Engineer: The binder covers a surface of helices, strands and loops on an RNA-binding S4 domain-containing protein from a Flavobacteriales bacterium.

The target is: MRIDKFLWCVRLARTRSEATGFCSNGKVMIDDEIVKPSKMIYPNAVLKFKVNPIWRSFKIIEIPKSRVGAKLVNTLIIETTTQADLDLIHQIAQTNRENRSQGLKGRPTKKDRRDLDDWTN

The starting nanobody, numbered sequentially, is: QVQLVESGGGLVQAGGSLRLSCAASRSSVFILHMGWYRQAPGKQRELVADINLLGAADYADSVKGRFTIARDNAKNTAYLQMNSLKPEDTAVYYCNALALGPDYQELWGQGTQVTVSS

Analyst: That surface mixes hydrophobic and charged side chains. All structures and changes in binding here are computed, not measured.

Engineer: What do S to G at position 27 and F to P at position 30, both in CDR1, do?

Analyst: The modelled interface deteriorates. Binder S27 hydrogen-bonds to target H90, and F30 rests against target L12, V51, R56 and F58. The mutations remove both hydroxyl and aromatic ring, and no reliable pose emerges, so either could be responsible.

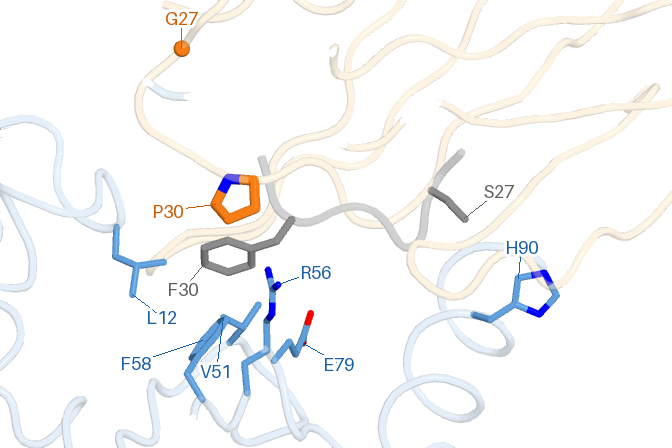
S27G and F30P near target L12, V51, R56, F58 and H90, with old side chains gray, new ones orange and target residues blue. Each close-up shows one of several predicted models, with close polar atoms joined by dashes; the discussion ignores those that don't recur across predictions.

Engineer: And F to I at position 30, with D to V at position 50 in CDR2?

Analyst: This design ranks lower than the start, and its placement is uncertain. Isoleucine may fill the space around F30 poorly, while valine cannot keep the salt bridge from binder D50 to target R14.

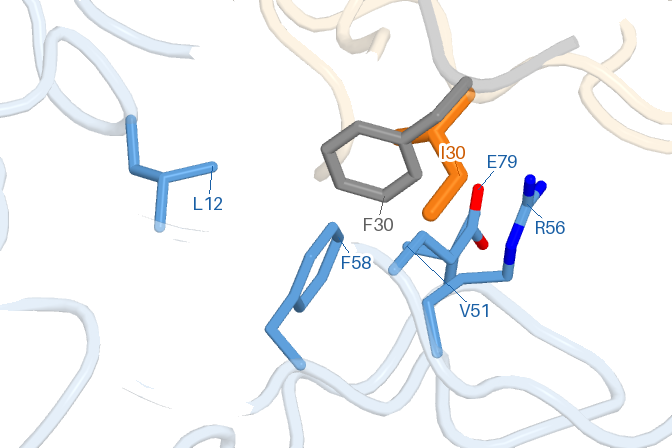
F30I laid onto the earlier pose, near target L12, V51, R56 and F58.

Engineer: What about L to N at position 54 and A to K at position 56, in CDR2?

Analyst: It is predicted to bind more weakly, with no dependable pose. Binder L54 lies against target F22 and K27, and A56 grazes target R14. Plausibly asparagine is too polar for that patch, or lysine repels the arginine.

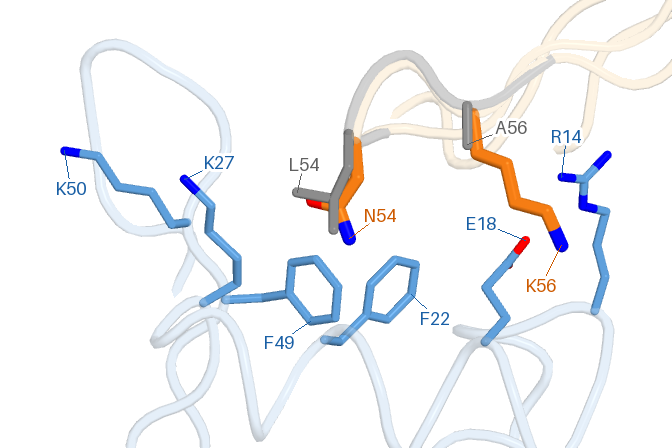
L54N and A56K laid onto the earlier pose, near target R14, F22 and K27.

Engineer: Suppose F goes to G at position 30, and L to F at position 53 in CDR2?

Analyst: The modelled interaction gets weaker. Glycine removes the side chain at 30, and a ring at 53 may crowd target F49 and V51, which the leucine touches. Without a trustworthy pose, both explanations are tentative.

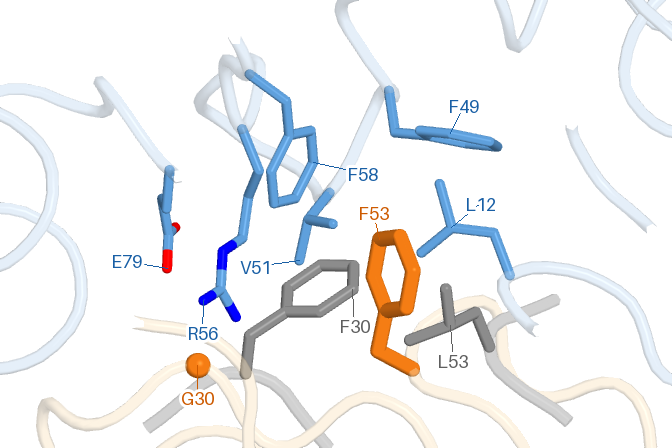
F30G and L53F near target L12, F49, V51, R56 and F58.

Engineer: How do L to P at position 32 in CDR1 and L to F at position 54 fare?

Analyst: The modelled interface improves, making this the best design so far. Binder P32 touches target L12, as leucine does. F54 keeps target F22 and K27 and adds F49 and K50, suggesting that a broad ring suits these aromatics and lysine stems. Binder F30 also gains target F49, and L100 gains L12. Neither mutation can take sole credit.

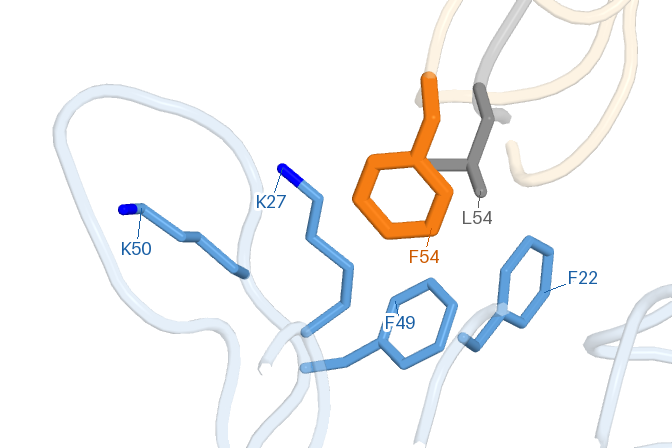
L54F with target F22, K27, F49 and K50.

Engineer: From there, F to L at position 30 and D to S at position 103 in CDR3?

Analyst: That is expected to be a weaker binder, and its pose is unresolved. Binder D103 only brushes target N74, whereas F30 is well surrounded, so I suspect the lost ring, though the pairing prevents proof.

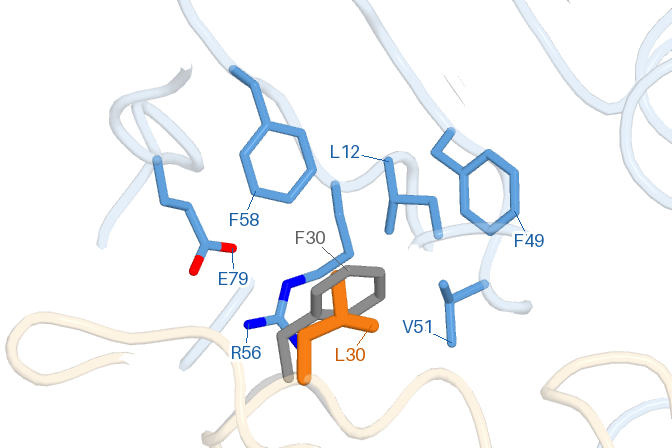
F30L near target L12, F49, V51, R56 and F58.

Engineer: What happens with A to G at position 56 and D to P at position 103?

Analyst: The design ranks higher, and both mutations carry forward. The binder's backbone at 56 hydrogen-bonds to target R14 before and after, while P103 has no lasting target contact. The contacts don't explain the gain.

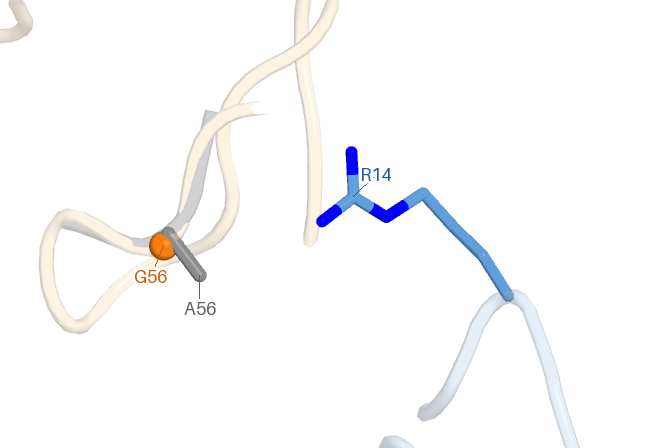
A56G beside target R14.

Engineer: Then L to Y at position 53 and G to S at position 56?

Analyst: Predicted binding is weaker than for the best design so far. Binder S56 keeps the backbone bond to target R14, but Y53 holds only V51, losing F49, and binder N52 loses target F22. The bulkier tyrosine may unsettle the loop.

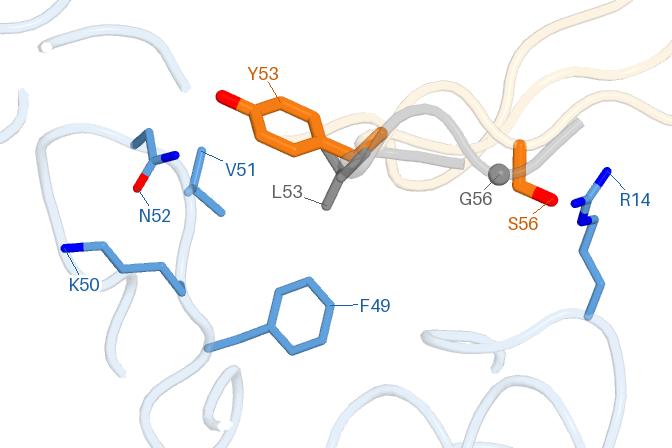
L53Y and G56S near target R14, F49 and V51.

Engineer: And A to P at position 57 with D to R at position 58, in CDR2?

Analyst: The modelled interface deteriorates sharply, leaving no convincing pose. Binder A57 has no regular target contact, but D58 forms a salt bridge with target R14. Reversing that charge probably turns attraction into repulsion, though proline could also distort the backbone.

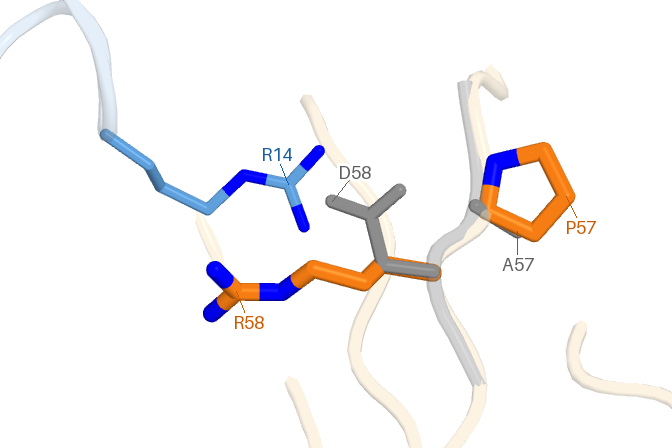
A57P and D58R laid onto the earlier pose, near target R14.

Engineer: What does L to I at position 53 do alone?

Analyst: It ranks about level, so leucine stays. Binder I53 keeps target V51 and gives up F49, suggesting that the latter contact is dispensable at this position.

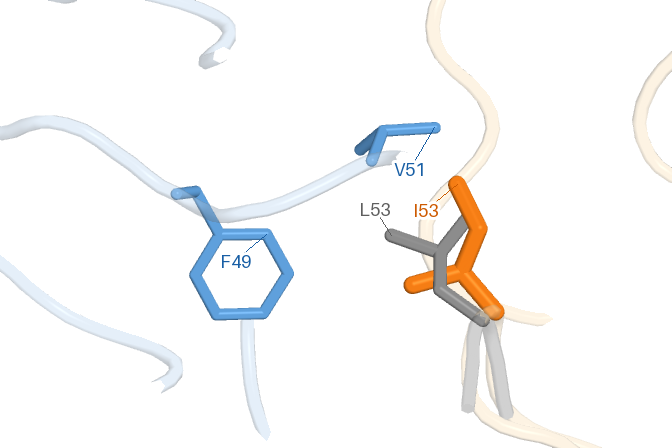
L53I with target F49 and V51.

Engineer: How about H to W at position 33 in CDR1, with A to P at position 57?

Analyst: Predicted binding is essentially unchanged, and neither mutation is kept. The pose differs, however. Binder H33 lies against target R14, whereas W33 touches target L86 and H90 and hydrogen-bonds to the L86 backbone. P57 stays clear of the target. With the binder sitting differently, this says little about tryptophan beside R14.

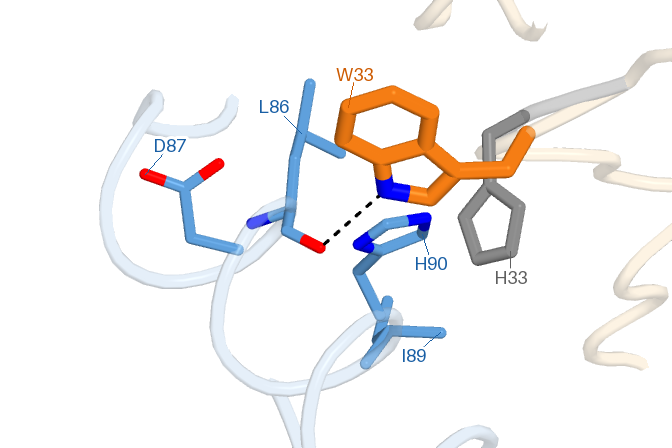
H33W near target L86 and H90, with the old binder laid onto the new pose.

Engineer: What of S to N at position 28 in CDR1, and P back to L at position 32?

Analyst: The modelled interaction gets much stronger, and this becomes the best design so far. Binder N28 keeps the backbone bond to target R56, and L32 still touches L12, but the pose shifts. Binder N73 gains target V51, and L100 gains F58 and a backbone bond to N74. Meanwhile binder F30 loses target L12, and D50 loses packing and a backbone bond with R14. The reseating may explain the gain, but the mutations' shares are unknown.

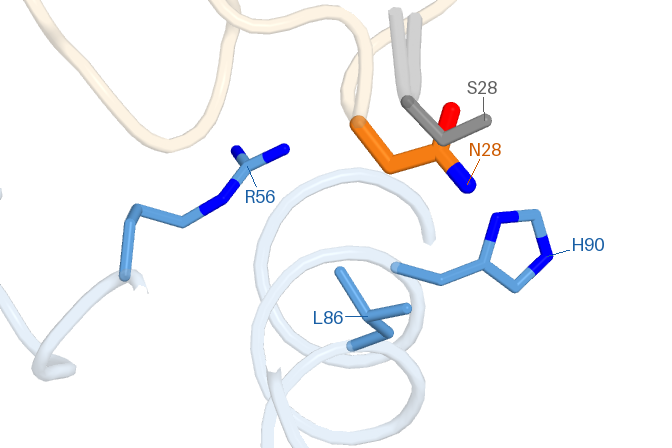
S28N near target R56, L86 and H90.

Engineer: And N to T at position 28?

Analyst: It is predicted to bind more tightly, so threonine stays. Binder T28 preserves the backbone bond to target R56 and adds contact with L86. Its methyl group plausibly suits that leucine better than asparagine's polar amide does.

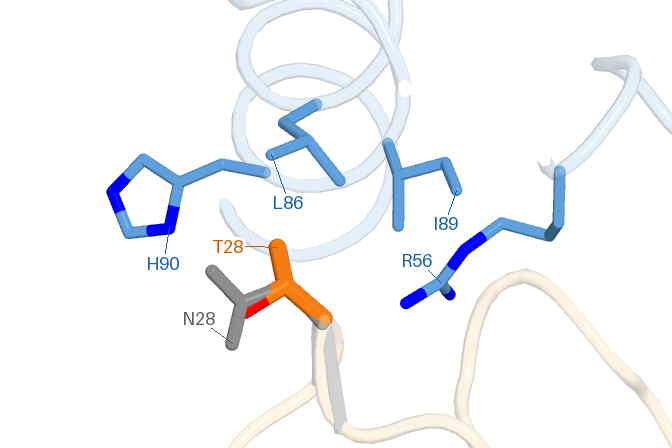
N28T with target R56, L86, I89 and H90.

Engineer: What about L to G at position 100, in CDR3?

Analyst: The design ranks far lower and has no reliable pose. Binder L100 nestles against target L12, F58 and I77, while its backbone bonds to N74. Glycine likely leaves that hydrophobic site empty and loosens the loop.

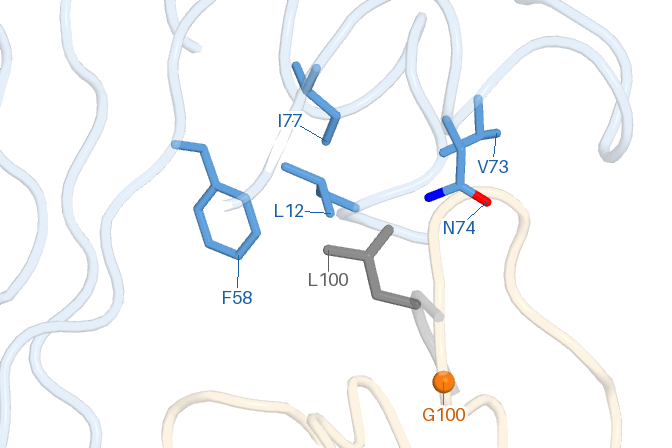
L100G laid onto the earlier pose, near target L12, F58, N74 and I77.

Engineer: And T to G at position 28, with P to T at position 103?

Analyst: This is expected to be a much weaker binder. Binder G28 keeps the bond to target R56 but loses L86, and T103, like proline, just skims N74. Binder F30 loses target V51 and L100 loses L12, while backbone bonding to N74 passes from L100 to G101 and P102. Both loops may be held less well.

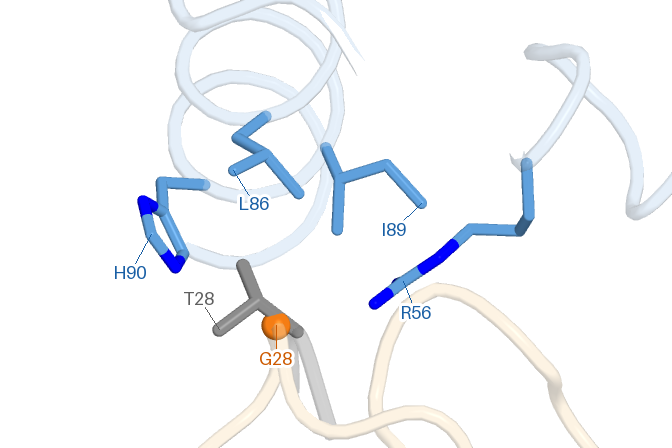
T28G near target R56, L86, I89 and H90.

Engineer: How does H to W at position 33 fare with P to D at position 102 in CDR3?

Analyst: The modelled interface deteriorates greatly. Binder W33 stays against target R14, but D102 loses proline's contact with N74, and the pose shifts. Binder L100 trades target L12 for V73, F30 loses V51, and F54 loses V28. That eroded hydrophobic packing could stem from either mutation.

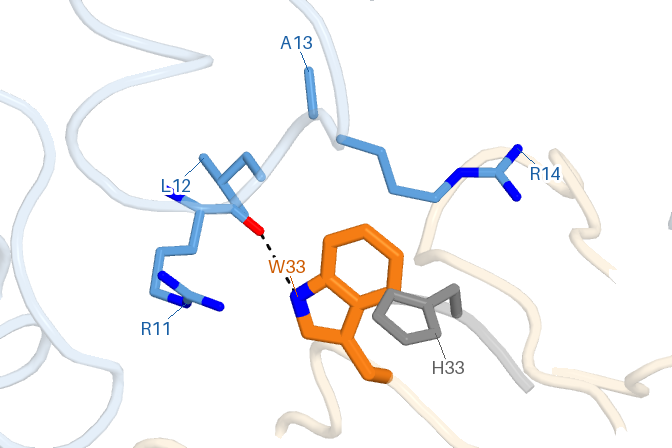
H33W with target R11, L12, A13 and R14.

Engineer: Which design is best overall, and what does this target want?

Analyst: The best carries S to T at position 28, L to F at 54, A to G at 56 and D to P at 103. It ranks far higher than the start, with a confidently modelled interface.

Its sequence is: QVQLVESGGGLVQAGGSLRLSCAASRSTVFILHMGWYRQAPGKQRELVADINLFGGADYADSVKGRFTIARDNAKNTAYLQMNSLKPEDTAVYYCNALALGPPYQELWGQGTQVTVSS

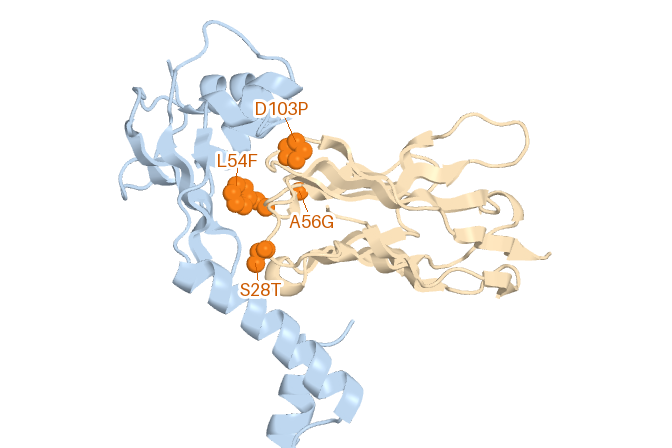
The final complex, with the target pale blue, the binder pale orange and side chains that differ from the start as orange spheres.

Analyst: The predictions favor hydrophobic side chains in all three binder loops: leucine at 100 against target L12, F58 and I77, phenylalanine at 30 against F49, V51, R56 and F58, and phenylalanine at 54 against F22, K27, V28 and F49. They also favor threonine at 28 beside target L86, and leucine or isoleucine at 53 against V51. Among polar contacts, the best design has binder D50 paired with target R14, N52 bonded to E18, and backbone bonds to R56 and N74.

The clearest thing to avoid is glycine at 100. With less certainty, since these mutations come in pairs, the predictions disfavor replacing F30, putting an aromatic at 53, removing the acids at 50 or 58, and placing positive charge near target R14.